Scientist: The target is a PD(D/E)XK endonuclease domain-containing protein from Halobacteriales.

Target sequence: METHRKGDLTEAIVIAELTKREVPVSIPFGDNERYDIVVETPRGGLLRTQIKTGWLNDGTIRVKGHSQHTNSTGNTDKLYDSADVDYFIAYCHELETMYWINEDGFDSSIRLRVEEPKQVKSSINWAGEYEFDASWPPG

Starting minibinder: DEEERRALERLERRIEEFERRAPPAPPGDPEAVIVVKALYEDGRFGKRIPIRTMPESQARELEEELEKKGYIVVVIPLEPQ

This is the structural model for those sequences.
């Protein structure tokens, strides 16, 4: 599957899964947003959410975060601020599972572990704790 | 964005045509969510993702028809209660 087509499929799947769970979803107008959707919590909170494909490899699901690359505009700080995102939803096609991830929890990427590591690690993000049904709603 | 508007109008027309000729769903046919990404004339996908709920048998037929036309379509059955 072509990479950008897989991303389009991921968006469609996530929106369908949110709809099944009766989570209200809004799609923003305009071309220059850093988030894909706005989701509403049961208490009426509105969360700017970006949808990502999570890639399963070697017992972990990798989700890439924001890139801070500058366009030719030269005014990166204003674009960066206007693109604030509250959460990520990652979908892993192999596991058919949707994950809910706080944006401020990582810089460039996060790995969600599904299998025991071969070496003892002091800091592990267990995928089960991020599953949408286990972690939604926030707060 | 006029391109997005045209793509949405085309999709809505196709769904309406389907609904007009669709036979009634059998009693007890579970509901399903169907999600369709809008498709531009040049083959790119739009940003809007129309969402519908309909009987699963109808959603599966619509899925097949739209996929033949190049749409990305997702159908998720709702759990019967």
């Amino acid at each position: 599957m072509e990479t950008h087509r897989k991303g389009d499929l991921t968006e469609a799947i996530v929106i369908a899964e949110l709809t099944k769970r009766e989570v209200p979803v809004s799609i923003p107008f305009g071309d220059n947003e850093r988030y894909d959707i706005v989701v509403e919590t049961p208490r009426g909170g509105l969360l700017r959410t970006q949808i990502k494909t999570g890639w399963l490899n070697d017992g972990t699901i990798r989700v890439k975060g924001h890139s801070q690359h500058t366009n030719s505009t030269g005014n990166t700080d204003k674009l960066y601020d206007s693109a604030d995102v509250d959460y990520f939803i990652a979908y892993c096609h192999e596991l058919e599972t949707m994950y809910w991830i706080n944006e401020d929890g990582f810089d460039s990427s996060i790995r969600l572990r599904v299998e025991e590591p071969k070496q003892v690690k002091s800091s592990i993000n267990w995928a089960g704790e991020y599953e949408f049904d286990a972690s939604w709603p926030p707060g | 964005d006029e391109e997005e508007r045209r793509a949405l109008e085309r999709l809505e027309r196709r769904i309406e045509e389907f609904e007009r000729r669709a036979p009634p769903a059998p009693p007890g046919d579970p509901e399903a969510v169907i999600v369709v990404k809008a498709l531009y004339e040049d083959g790119r996908f739009g940003k809007r993702i129309p969402i519908r709920t309909m009987p699963e048998s109808q959603a599966r037929e619509l899925e097949e028809e739209l996929e033949k036309k190049g749409y990305i379509v997702v159908v998720i059955p709702l759990e019967p209660q």

Colleague: All structures and binding outcomes here are computed predictions rather than measurements.

Scientist: On the binder's third strand, Val74 rests against target Ala12 and Ile13. How does Val74Leu affect complex formation?

Colleague: It is predicted to be strongly disfavoured. No reliable binding pose emerges, perhaps because leucine is too long to fit against the target helix.

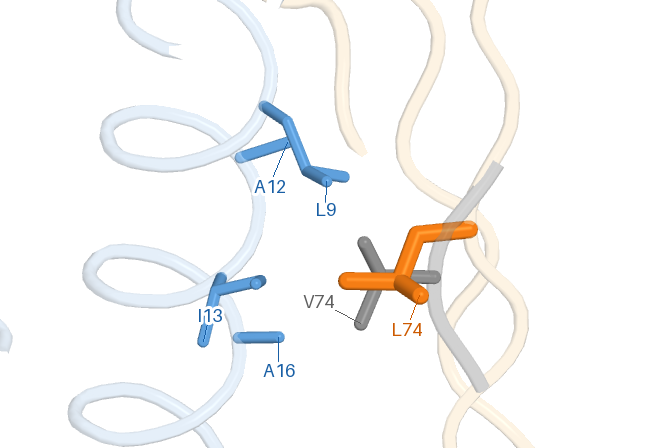
Val74Leu, with the old side chain gray, the new one orange, and target Leu9, Ala12, Ile13 and Ala16 blue. Here and below, any dashes link polar atoms that lie close in one sampled model; the text follows the consensus of the predictions, so the two can differ.

Scientist: Binder loop residue Lys47 hydrogen-bonds to the target's Gly30 backbone and forms a salt bridge with its Asp31. Is Lys47Ile good or bad for binding?

Colleague: Bad, in the prediction, and the pose is uncertain. Isoleucine's side chain can make neither polar interaction, which probably explains the loss.

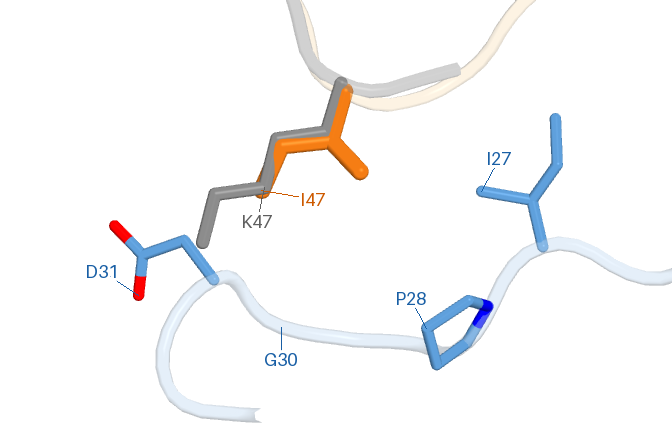
Lys47Ile beside target Ile27, Pro28, Gly30 and Asp31.

Scientist: In the same loop, Ile49 touches target Glu11, Ile15 and Ile27. Does Ile49Tyr make a better or worse binder?

Colleague: Neither; predicted binding stays comparable, so Ile49 remains. Tyrosine keeps those partners, reaches target Ala12 and hydrogen-bonds to Glu11, while binder Val35 gains target Ile15. Losses may offset this: binder Lys37 no longer pairs with target Glu11, and binder Phe45 leaves target Asp8.

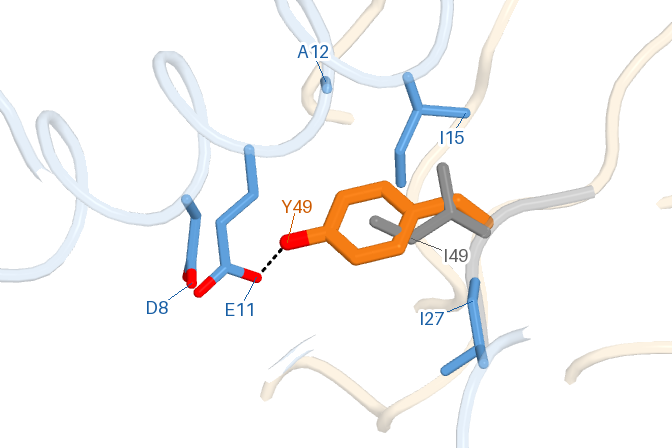
Ile49Tyr among target Glu11, Ala12, Ile15 and Ile27.

Scientist: The binder's Ile72, on strand three, meets target Arg5, Asp8 and Leu9. What does Ile72Tyr do to complex formation?

Colleague: The prediction strongly disfavours it. The binder cannot be placed with confidence; the large ring may crowd the helix.

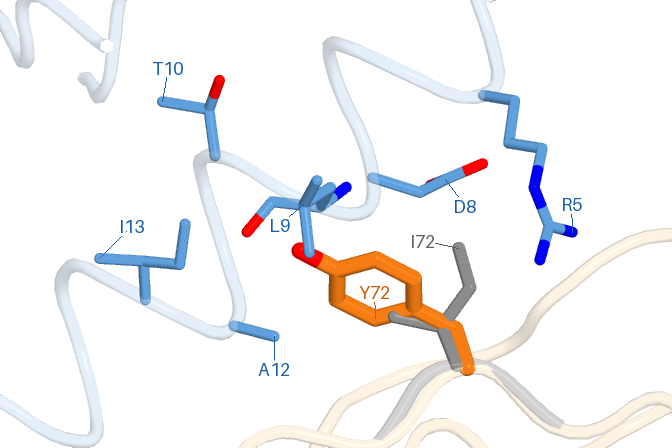
Ile72Tyr laid onto the earlier pose, near target Arg5, Asp8 and Leu9.

Scientist: Val35, on the binder's first strand, contacts target Ala12 and Ala16. Good or bad: Val35Ala?

Colleague: Bad for predicted binding. There is no dependable pose to explain why, though in this design the smaller side chain may leave packing incomplete.

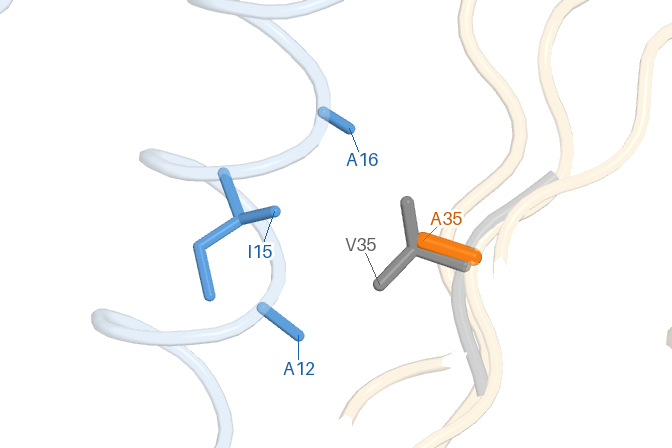
Val35Ala facing target Ala12, Ile15 and Ala16.

Scientist: On that strand, binder Val33 lies against target Ala16 and Thr19. Is the binder better or worse with Val33Tyr?

Colleague: Much worse, by prediction. Its placement is unresolved, but tyrosine plausibly needs more room than this surface offers.

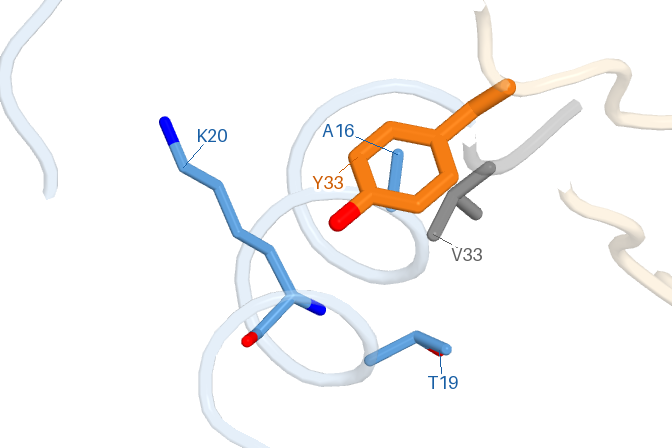
Val33Tyr near target Ala16, Thr19 and Lys20.

Scientist: Back at binder Val74, against target Ala12 and Ile13, what is expected from Val74Glu?

Colleague: Complex formation is expected to be far less favourable, with no trustworthy pose. Burying a charge against nonpolar residues is probably costly. Together with leucine, this suggests that both size and chemistry matter here.

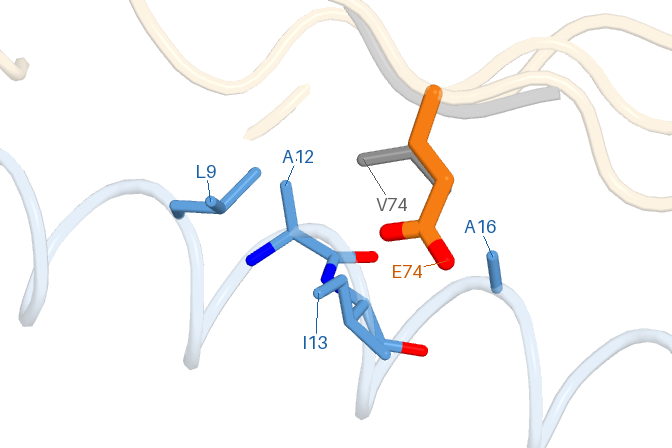
Val74Glu laid onto the earlier pose, by target Leu9, Ala12, Ile13 and Ala16.

Scientist: Binder loop residue Arg48 hydrogen-bonds to the target's Ile27 backbone and leans on its Phe29. Is Arg48Tyr good or bad?

Colleague: Bad, as modelled. The new contacts are uncertain, but a rigid ring may fit between these loops less easily than flexible arginine.

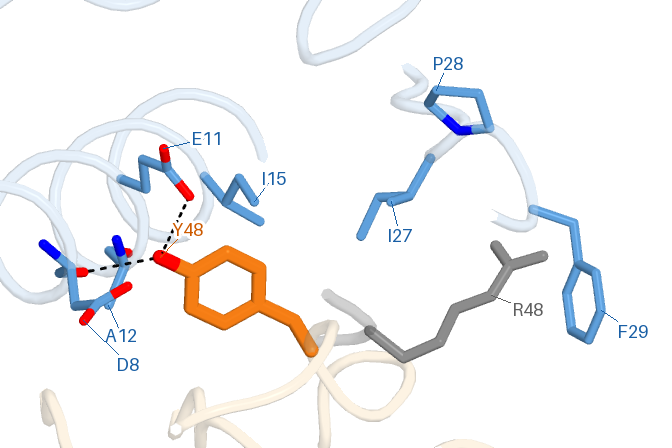
Arg48Tyr with target Ile27, Pro28 and Phe29.

Scientist: Ile76, on the binder's third strand, touches target Ala16 and Glu17. Does Ile76Glu leave a better or worse binder?

Colleague: A far worse one is predicted, without a convincing pose. Glutamate likely sacrifices hydrophobic packing while bringing negative charge beside the target's Glu17.

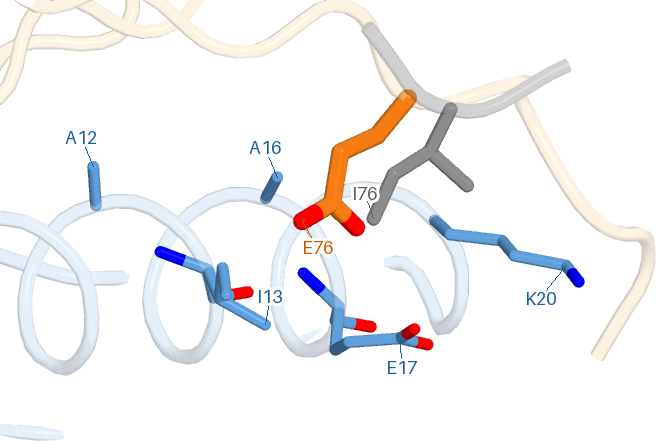
Ile76Glu laid onto the earlier pose, near target Ala16, Glu17 and Lys20.

Scientist: Binder loop residue Lys37 lies against target Asp8 and forms salt bridges with it and Glu11. How does the complex fare with Lys37Asp?

Colleague: Its formation is predicted to be heavily disfavoured. No clear arrangement emerges; reversing the charge presumably turns attraction to both acids into repulsion.

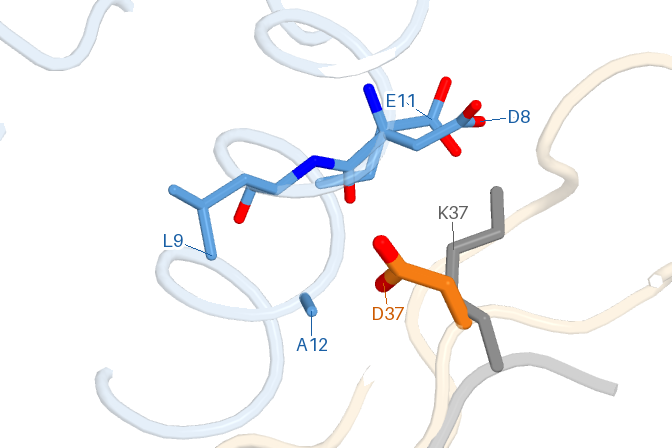
Lys37Asp laid onto the earlier pose, facing target Asp8 and Glu11.

Scientist: Returning to binder Ile76, against target Ala16 and Glu17, is Ile76Val good or bad?

Colleague: Good for predicted binding, and it enters the working design. Valine keeps both partners and adds target Lys20. Being shorter but still nonpolar and beta-branched, it may let the strand settle more snugly.

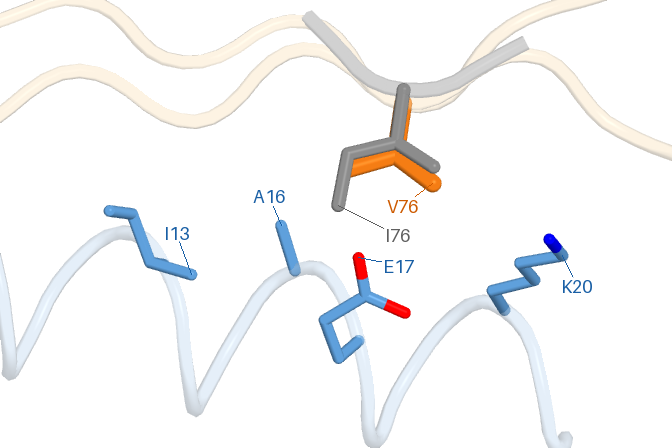
Ile76Val beside target Ile13, Ala16, Glu17 and Lys20.

Scientist: In that working design, Val35 still contacts target Ala12 and Ala16. Better or worse with Val35Trp?

Colleague: Far worse, the prediction says, with no reliable placement. The target's small alanines probably allow a close approach that tryptophan would block.

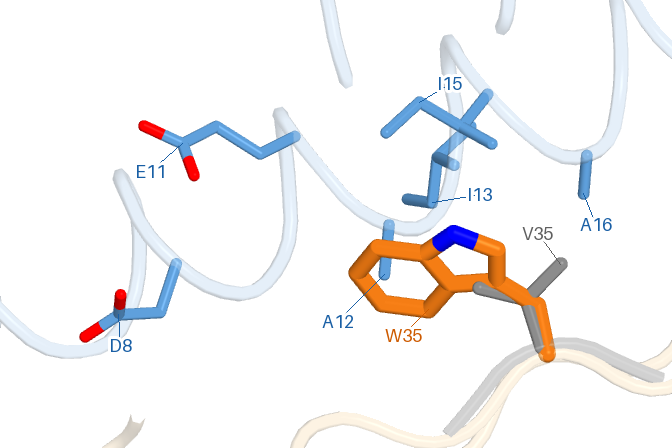
Val35Trp laid onto the earlier pose, against target Ala12, Ile15 and Ala16.

Scientist: Binder Ile72 still meets target Arg5, Asp8 and Leu9. What does Ile72Val mean for complex formation?

Colleague: It is computed to be much less favourable, and the pose is doubtful. Valine may fall short of those partners. Since tyrosine also fares poorly, the site seems to need isoleucine's size and shape.

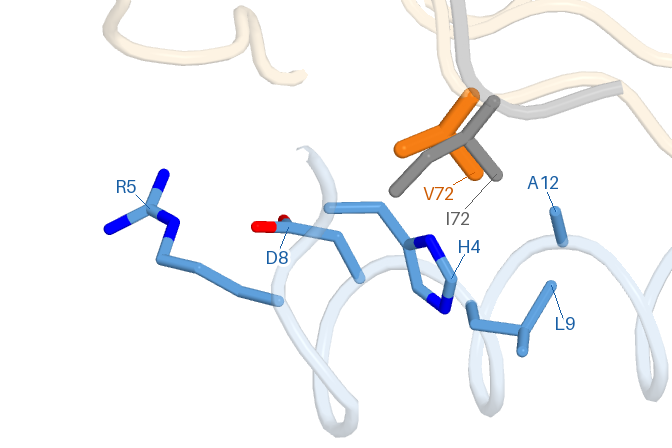
Ile72Val near target Arg5, Asp8 and Leu9.

Scientist: Binder Arg48 now touches only target Phe29, while Ile51, on the binder's second strand, touches target Ile15. Good or bad: Arg48Gly + Ile51Val?

Colleague: Good, according to the prediction, and both changes join the working design. Gly48 makes no lasting target contact, and Val51 meets target Thr19 instead of Ile15. Glycine might relax the loop, or valine might improve the fit, but the contacts do not explain the gain, and neither change can be credited alone.

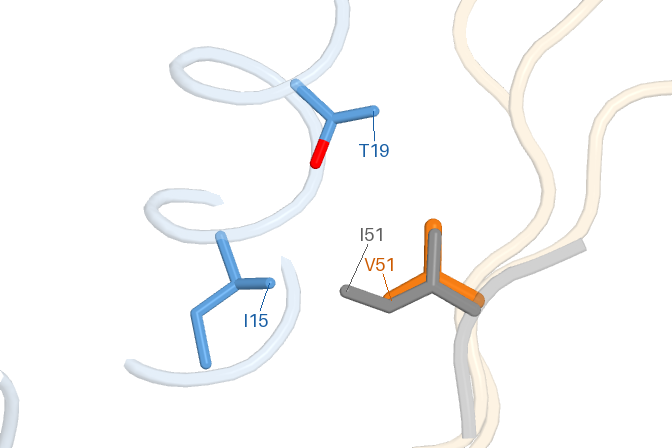
Ile51Val with target Ile15 and Thr19.

Scientist: Binder Lys37 still lies against target Asp8 and pairs with both Asp8 and Glu11. Does Lys37Tyr give a better or worse binder?

Colleague: A much worse one, as modelled, and its position on the target is uncertain. Neutral tyrosine and acidic aspartate both fare badly here, which suggests that losing the positive charge and its salt bridges is costly even without added repulsion.

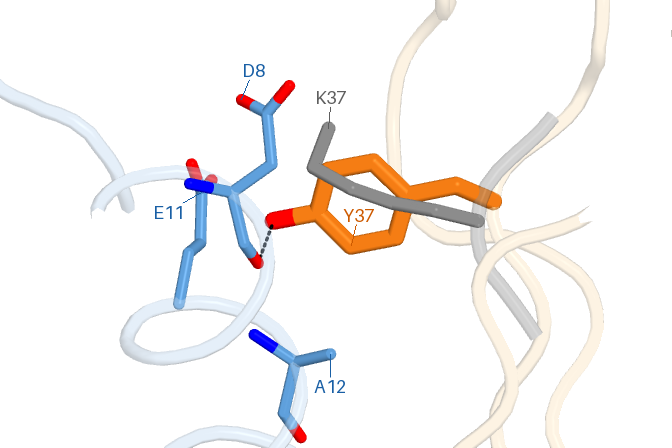
Lys37Tyr near target Asp8, Glu11 and Ala12.

Scientist: In the working design, binder Val35 rests on target Ala12 and Ala16. How does Val35Ala affect complex formation here?

Colleague: Formation is predicted to be favoured, so the change is kept. Ala35 touches only target Ala16, binder Val51 loses target Thr19, and binder Lys47 gains a hydrogen bond to the target's Pro28 backbone. The same change is unfavourable in the starting design, so the intervening changes may allow a slightly different seating in which alanine fits.

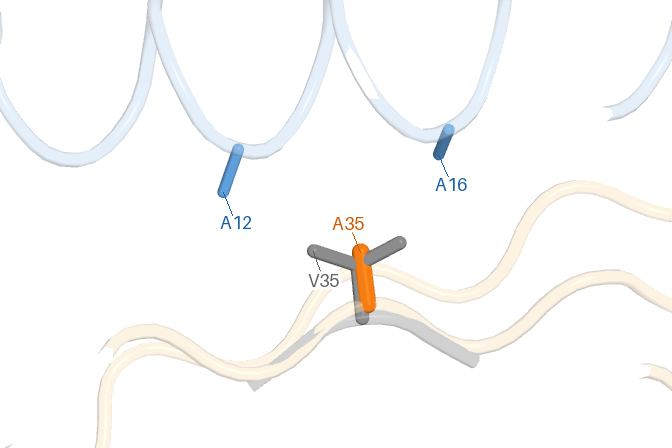
Val35Ala facing target Ala12 and Ala16.

Scientist: Which design is best overall?

Colleague: The one carrying Val35Ala + Arg48Gly + Ile51Val + Ile76Val. It is predicted to bind far better than the start, and its interface is modelled with confidence.

Final minibinder: DEEERRALERLERRIEEFERRAPPAPPGDPEAVIAVKALYEDGRFGKGIPVRTMPESQARELEEELEKKGYIVVVVPLEPQ

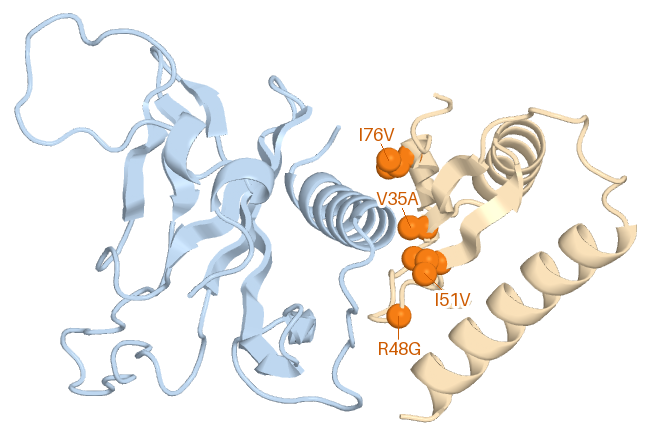
The whole final complex, with the target pale blue, the binder pale orange, and side chains that differ from the start as orange spheres.

Scientist: What does this target want from a binder?

Colleague: The predictions favour compact nonpolar side chains against the target helix: Val33 and Ala35 on the binder's first strand, and Ile72, Val74 and Val76 on its third. Alanine beats valine at 35 only in the design carrying the other retained changes. In the binder's loops, they favour positive Lys37 opposite target Asp8 and Glu11, and Lys47 donating hydrogen bonds to the target backbone at Pro28 and Gly30. Binder Phe45, Ile49 and Leu78 complete the packing, with tyrosine tolerated at 49.

They argue against aromatic rings at binder positions 33, 35, 37, 48 and 72, acids at 37, 74 and 76, and isoleucine at 47. Even one carbon matters: lengthening Val74 to leucine or shortening Ile72 to valine sharply weakens predicted binding.